# Side-chain replacements in a minibinder against chorismate mutase

The starting design was a 93-residue helical minibinder directed at chorismate mutase.

Target sequence: MDVINTLQPADCAGMQDIRSEIDRLDQAVIKLLGKRFQYVLAASKFKTSATSVRAPERFQAMLATRRHWAEKEGLNADAIEKMYSDLVNHFIAEEMKHWAAAQTDT

Starting design: SNLANASPEELARIEELKAELTALQAELKELAAELVEESGGKYKKMQEFFNEYVDLSSEGMKEEDITIPVLERDVKIIKYFIEIAKEQIAKLR

Modelled complex:
């Protein structure tokens, strides 16, 4: 993914520059989250049971890797874990809604 | 987190989540049964899936998976299943 910053942090002349660069980063983050969501929706056709959907061991392992990645970026691991937990649980619920709608096409 | 190592605050939160989850699980099973009856049986696969999820998130839950993040996930997902069932029942009436 292309980083779309036009000014490095040290080169910002004031808060307008700072806010503009943060806005660019946040837009890129949201774009990536949208892409992630499309893969979550696509996964529904491969999930054939509640066991495969619930998968608590995979969920906990996923949170552990996000904590590790957060630490590498200098971010608070607890904060990032919470963010991903909330996000992923929302995406899974939306995936299940999509799956449930497909079951009613009989 | 391991229940043996949980703080009093964590234990209280876990018990709160378990109580909420139990109530939601009962509600989902009732709605799923109502949906199947109201639809003349069209939603049986959905009922089976919801009941399986309820079982896995209650009697089928491994002790090592009784953690706040996993319980919060189950609560959120079952709330969405309930919303889905209610929406479909409303469409039949």
């Amino acid at each position: 993914m292309d980083v779309i910053n036009t000014l490095q942090p040290a080169d910002c002349a004031g808060m307008q520059d700072i806010r503009s660069e943060i806005d660019r980063l946040d837009q890129a983050v949201i774009k990536l989250l949208g892409k992630r969501f499309q893969y979550v929706l696509a996964a529904s056709k491969f999930k054939t049971s509640a066991t495969s959907v619930r998968a608590p061991e995979r969920f906990q392992a996923m949170l552990a890797t996000r904590r590790h990645w957060a630490e590498k970026e200098g971010l608070n691991a607890d904060a990032i874990e919470k963010m991903y937990s909330d996000l992923v649980n929302h995406f899974i619920a939306e995936e299940m809604k999509h799956w449930a709608a497909a079951q009613t096409d009989t | 987190s391991n229940l043996a190592n949980a703080s009093p605050e964590e234990l209280a939160r876990i018990e709160e989540l378990k109580a909420e989850l139990t109530a939601l699980q009962a509600e989902l099973k009732e709605l799923a049964a109502e949906l199947v009856e109201e639809s003349g049986g069209k939603y049986k696969k959905m009922q089976e899936f919801f009941n399986e999820y309820v079982d896995l998130s209650s009697e089928g839950m491994k002790e090592e998976d009784i953690t706040i993040p996993v319980l919060e996930r189950d609560v959120k997902i079952i709330k969405y299943f309930i919303e889905i069932a209610k929406e479909q029942i409303a469409k039949l009436r």

The binder met its target mainly through its second and third helices. Helix 2 lay against target A50 and its neighbours, while helix 3 ran from target P56 and F59 to A100. All structures and changes in binding were computed, and none was confirmed by measurement. Each candidate was compared with the parent sequence, the best design up to that point.

## 1. F49L and L56W

Binder F49 rested against target S49, A50, V53, M96 and W99, and binder L56 against A50 and T51, with a backbone hydrogen bond to R54. Predicted binding deteriorated sharply after the pair of replacements. No reliable complex emerged, and neither change could be blamed alone.

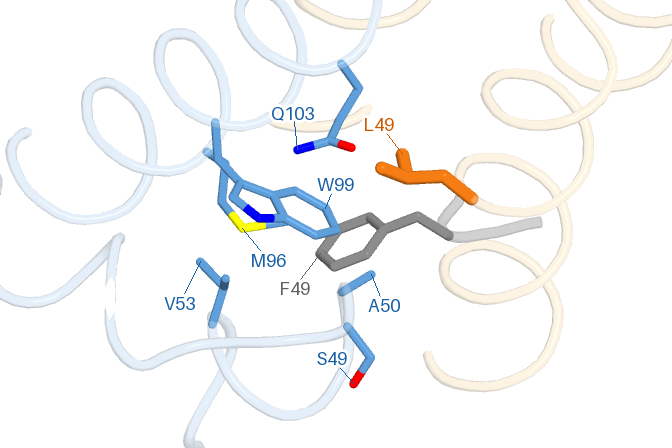
F49L near target V53, M96 and W99, with the old side chain gray, the new orange and target residues blue. In every panel, a dashed line is a polar contact in that particular model; the text goes by what most predictions agree on, which may be fewer bonds.

## 2. L56G and I84R

Binder L56 covered target A50 and T51, and binder I84 contacted K97 and A100. The predicted outcome was a large loss. Glycine only grazed target R54, and arginine only A100, A101 and T104. Giving up two nonpolar contact patches probably outweighed a new hydrogen bond from binder T67 to target Q60.

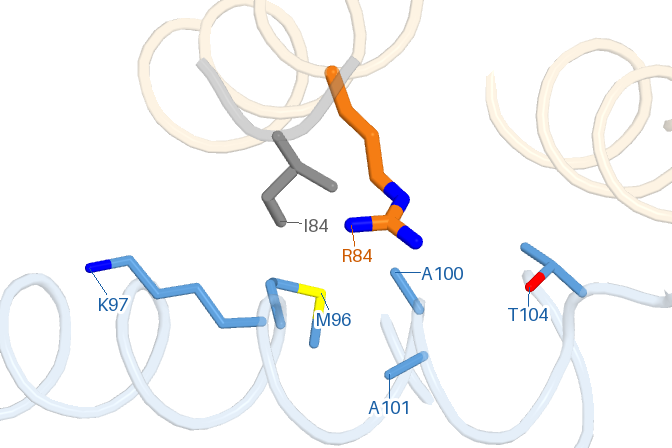
I84R near target K97, A100 and T104.

## 3. L56F and Y80F

Alongside L56, beside target A50 and T51, this candidate changed binder Y80, which lay on target A93. The replacements greatly weakened modelled binding. F56 met target T51 and R54, and F80 met K97. Both had left a target alanine, suggesting a poorer fit despite their nonpolar character.

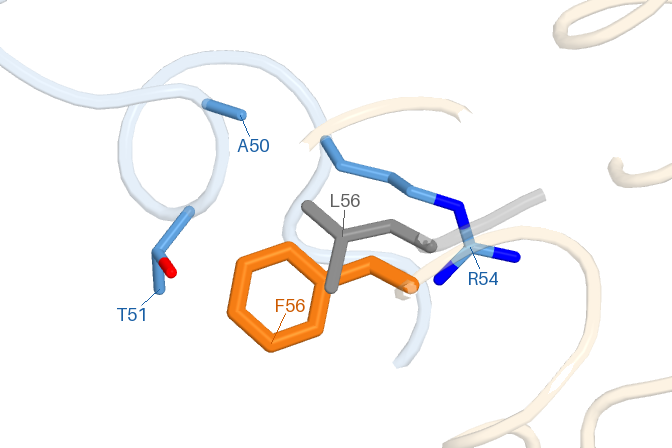
L56F near target A50, T51 and R54.

## 4. Y53M and L56V

Binder Y53 sat against target A50 and R54, sharing A50 with binder L56. The likely result was a large drop in predicted affinity. The binder could not be placed confidently, perhaps because two smaller side chains left this patch poorly covered.

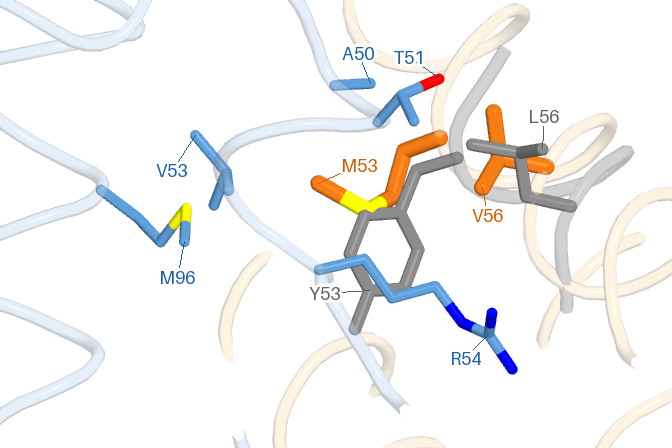
Y53M and L56V near target A50, T51 and R54.

## 5. F49V

The ring of binder F49 spanned the target surface from S49 to W99. Predicted binding remained comparable with valine, and the parent sequence was retained. V49 kept only target A50 and W99, so the ring's wider reach appeared dispensable.

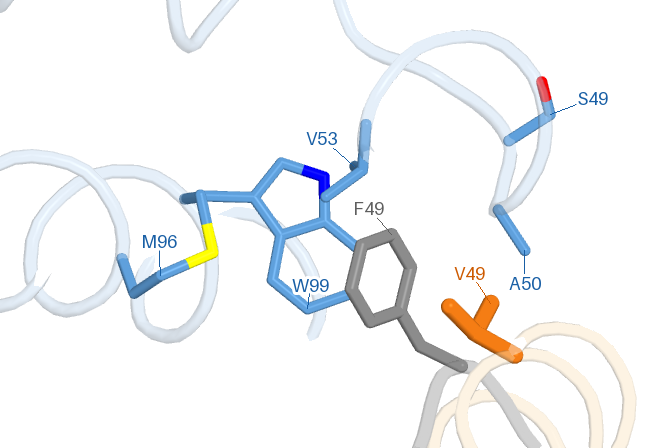
F49V near target A50, V53, M96 and W99.

## 6. Y53M and I84Q

Binder Y53 bordered target A50 and R54, while binder I84 bordered K97 and A100. The computed outcome for target engagement was a severe loss. No dependable arrangement was found. Losing an aromatic ring and a nonpolar contact together may have loosened two separate patches.

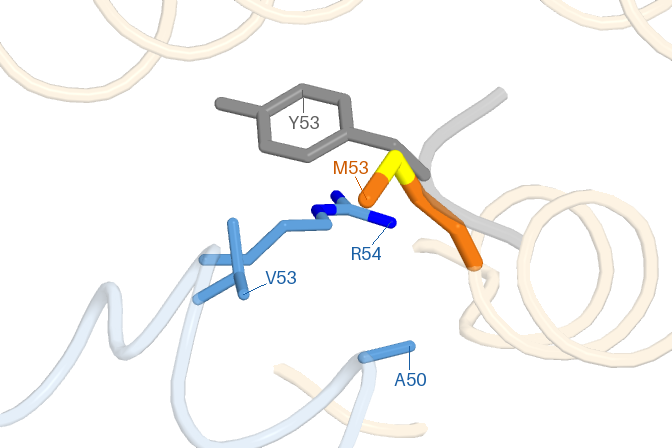
Y53M near target A50, V53 and R54.

## 7. S57H and I84E

Binder S57 only brushed target R54, and I84 adjoined target K97 and A100. These replacements weakened predicted binding drastically. The complex was too uncertain to interpret, and any attraction between glutamate and target K97 apparently failed to compensate.

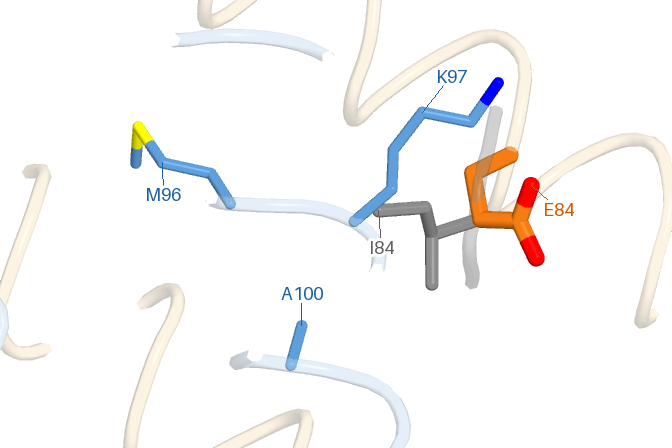
I84E near target M96, K97 and A100.

## 8. E52D and K76F

Binder E52 touched target A50, and binder K76 leaned on target N89. The prediction pointed to a gain in affinity, and this candidate became the parent sequence. D52 almost withdrew from target A50, F76 reached both N89 and A93, and binder E72 gained a salt bridge with target K82. The ring's broader packing was a plausible cause, although neither replacement was tested alone.

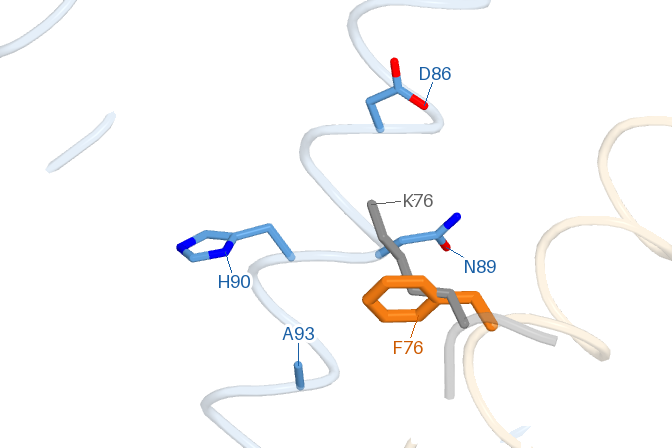
K76F near target N89, H90 and A93.

## 9. Y53D

Binder Y53 presented its ring to target A50 and R54. Modelled binding deteriorated steeply with aspartate, and no credible complex remained. This single replacement suggested that the site needed the ring's packing surface more than a negative charge near target R54.

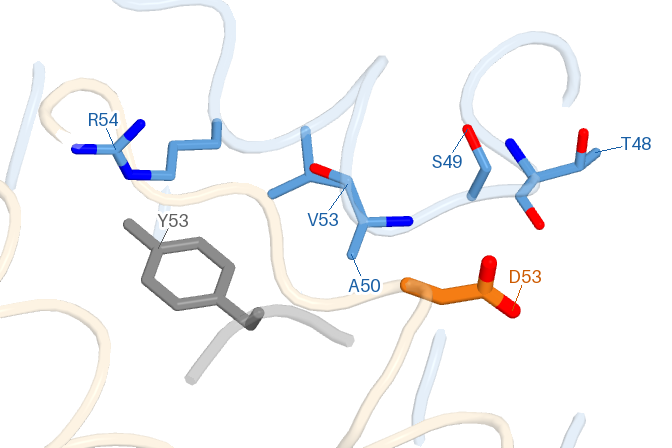
Y53D laid onto the earlier design's pose, near target A50 and R54.

## 10. Y43F

Binder Y43, in a loop, made only glancing contact with target T104. The predicted outcome was essentially no change, and the replacement was not kept. F43 formed a backbone hydrogen bond to target D105, and the tyrosine hydroxyl seemed to matter little.

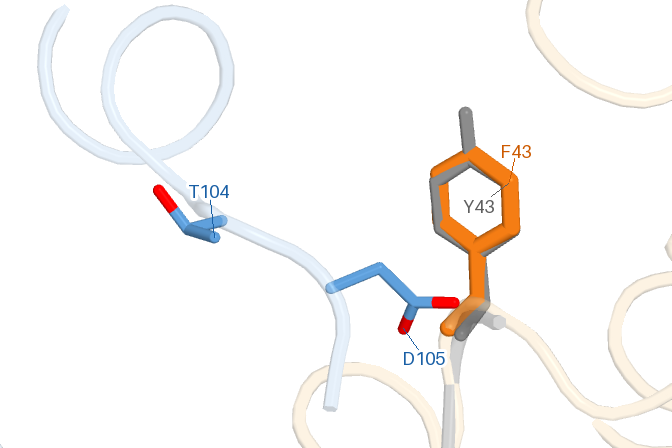
Y43F near target T104 and D105.

## 11. F49S and F76A

In this parent sequence, binder F49 touched target S49, A50, V53 and W99, and binder F76 covered N89 and A93. The replacements weakened computed binding. S49 of the binder contacted target W99 and hydrogen-bonded to Q103, while A76 scarcely reached N89. Since valine had been tolerated at position 49, serine's polarity or the loss of the F76 ring was the likelier cause.

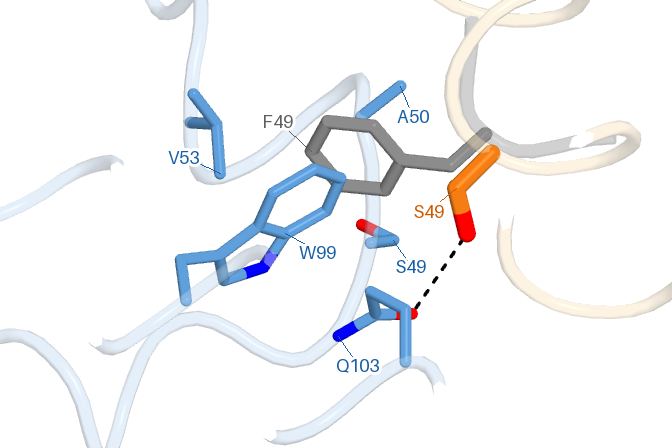
F49S near target A50, W99 and Q103.

## 12. Y80Q

Binder Y80 now lay against target A93 and M96. Glutamine brought a probable gain in predicted affinity and was carried forward. Q80 kept only target A93, while binder I84 regained contact with target K97. A slimmer side chain may have let helix 3 settle better, though the contacts did not establish this.

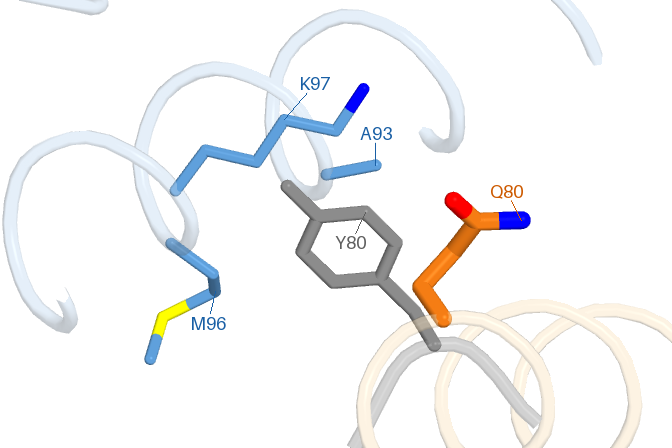
Y80Q near target A93, M96 and K97.

## 13. E63K and R73Q

Binder E63, in a loop, had no stable partner. Binder R73 contacted target F59 and hydrogen-bonded to N89 and to the backbone of V53 and R54. Predicted binding improved, and both replacements entered the parent sequence.

K63 formed a salt bridge with target E57, taking over from binder K62. Q73 gave up the backbone bonds but kept target F59 and the N89 hydrogen bond. Binder T67 gained a hydrogen bond to target Q60, while binder L56 lost its bond to R54. Reversing a negative charge near target E57 plausibly helped, but the two contributions were not separated.

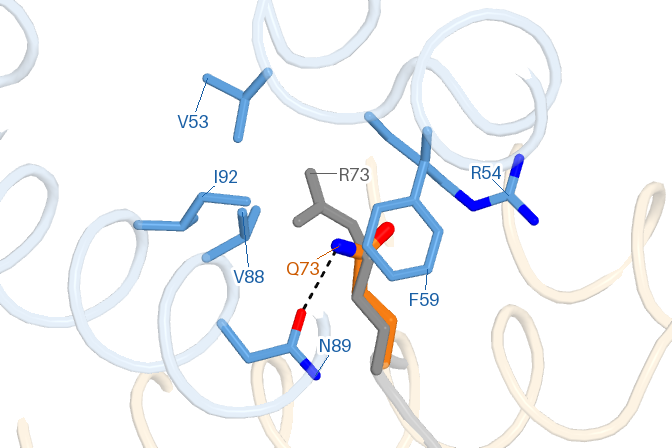
R73Q near target R54, F59 and N89.

## 14. F50L

Binder F50 made marginal contact with target W99. The computed outcome of leucine was a loss. L50 had no lasting target contact, but so small a difference hardly explained the result. The ring may also have supported the binder's own fold.

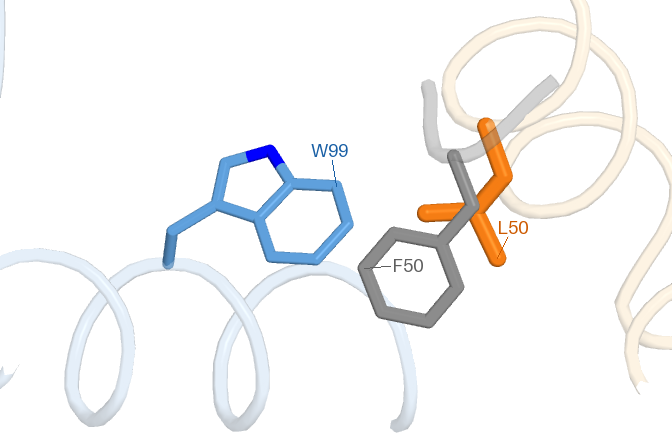
F50L near target W99.

## 15. Y53D and K63L

Binder Y53 rested on target A50 and R54, and binder K63 paired with target E57. The replacements severely weakened predicted binding, leaving no trustworthy complex. Y53D had done as much alone, so the cost of removing the salt bridge could not be judged.

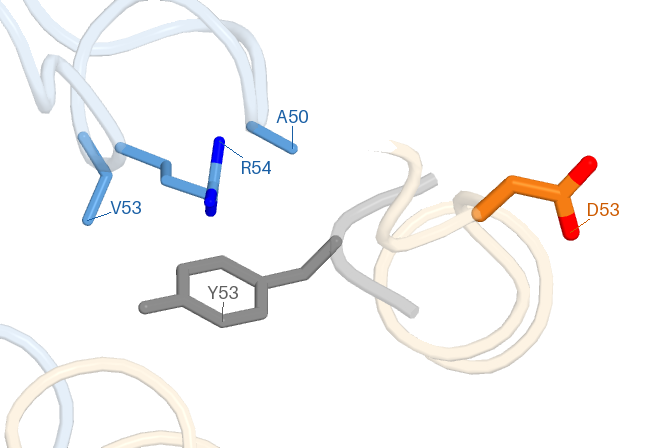
Y53D laid onto the earlier design's pose, near target A50, V53 and R54.

## 16. Q73M

Binder Q73 lay against target F59 and hydrogen-bonded to N89. The expected result of methionine was lower affinity. M73 contacted target P56 and F59 but left N89, and binder L56 lost target T51. The missing hydrogen bond, which both arginine and glutamine had supplied, was a likely reason.

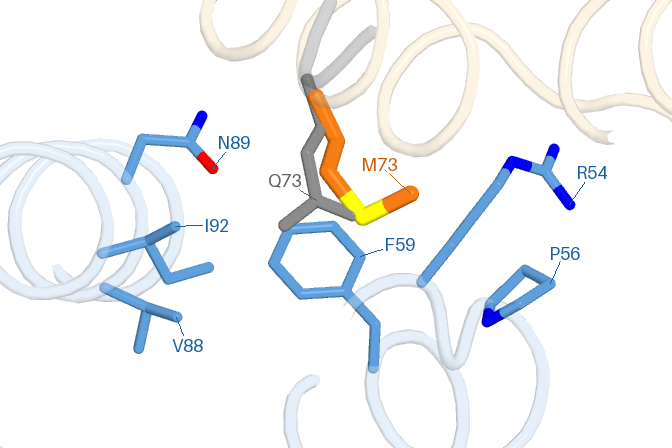
Q73M near target P56, F59 and N89.

## 17. P69K and D74E

Binder P69 touched target L63, and binder D74 formed a salt bridge with target R54. Modelled binding deteriorated after these replacements. Both interactions survived, and E74 added packing against target R54, although binder F49 lost target M96. The contacts offered no clear explanation.

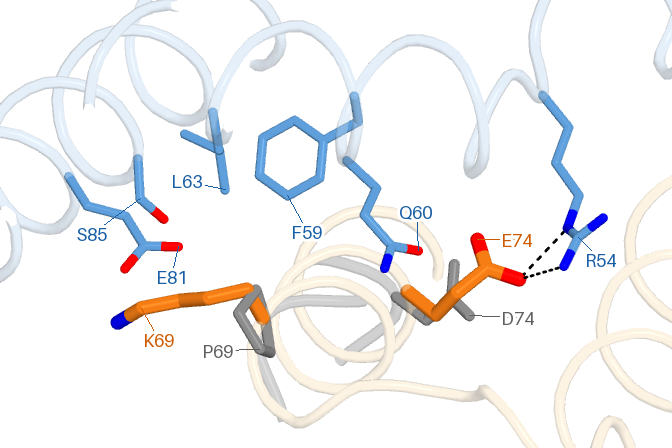
P69K and D74E near target R54 and L63.

## 18. Q73F

Binder Q73 linked target F59 and N89 through packing and a hydrogen bond. The predicted outcome of phenylalanine was a large loss. F73 met target F59 and I92 but could not bond to N89, while binder M46 and F49 lost target Q103 and M96, respectively. The rigid ring probably added a poor fit to the deficit seen with methionine.

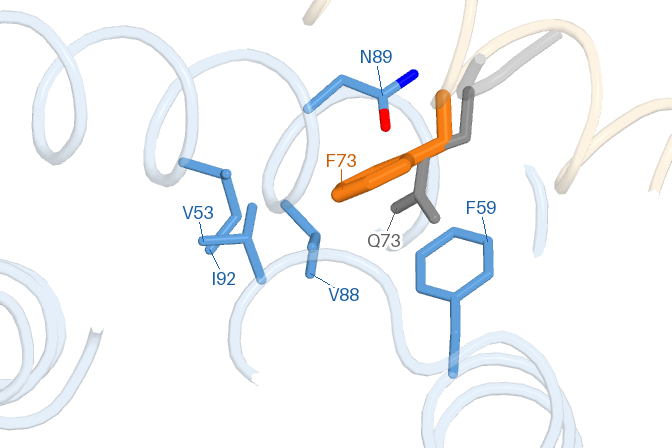
Q73F near target F59, N89 and I92.

## The final design and the target's preferences

Candidate 13 was the best overall, carrying E52D, E63K, R73Q, K76F and Y80Q. Its predicted binding was far better than that of the starting design, and its interface was modelled with confidence.

Final design: SNLANASPEELARIEELKAELTALQAELKELAAELVEESGGKYKKMQEFFNDYVDLSSEGMKKEDITIPVLEQDVFIIKQFIEIAKEQIAKLR

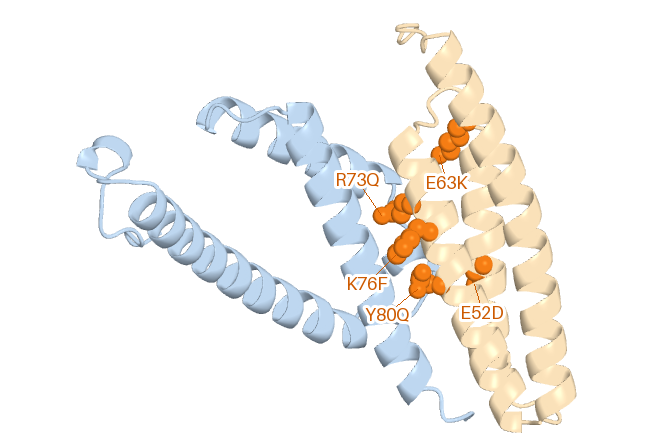
The final complex, with the target pale blue, the binder pale orange and side chains that differ from the start as orange spheres.

On helix 2, the predictions favored tyrosine at binder position 53, against target A50 and R54, and phenylalanine at 50. Position 49 accepted either phenylalanine or valine. They also favored retaining binder L56 beside target A50 and T51, and I84 beside A100, although these two were only ever replaced alongside other residues.

On helix 3, the predictions favored a hydrogen-bonding side chain at 73 for target N89, and glutamine over tyrosine at 80, beside target A93. Paired replacements supported an aromatic ring at 76, over target N89 and A93, and a positive charge at loop position 63, facing target E57. Binder D74 retained its salt bridge with target R54, while the untested M46, V70, I77 and F81 supplied further nonpolar packing. The clearest choices to avoid were aspartate at 53 and a nonpolar side chain, especially a bulky ring, at 73.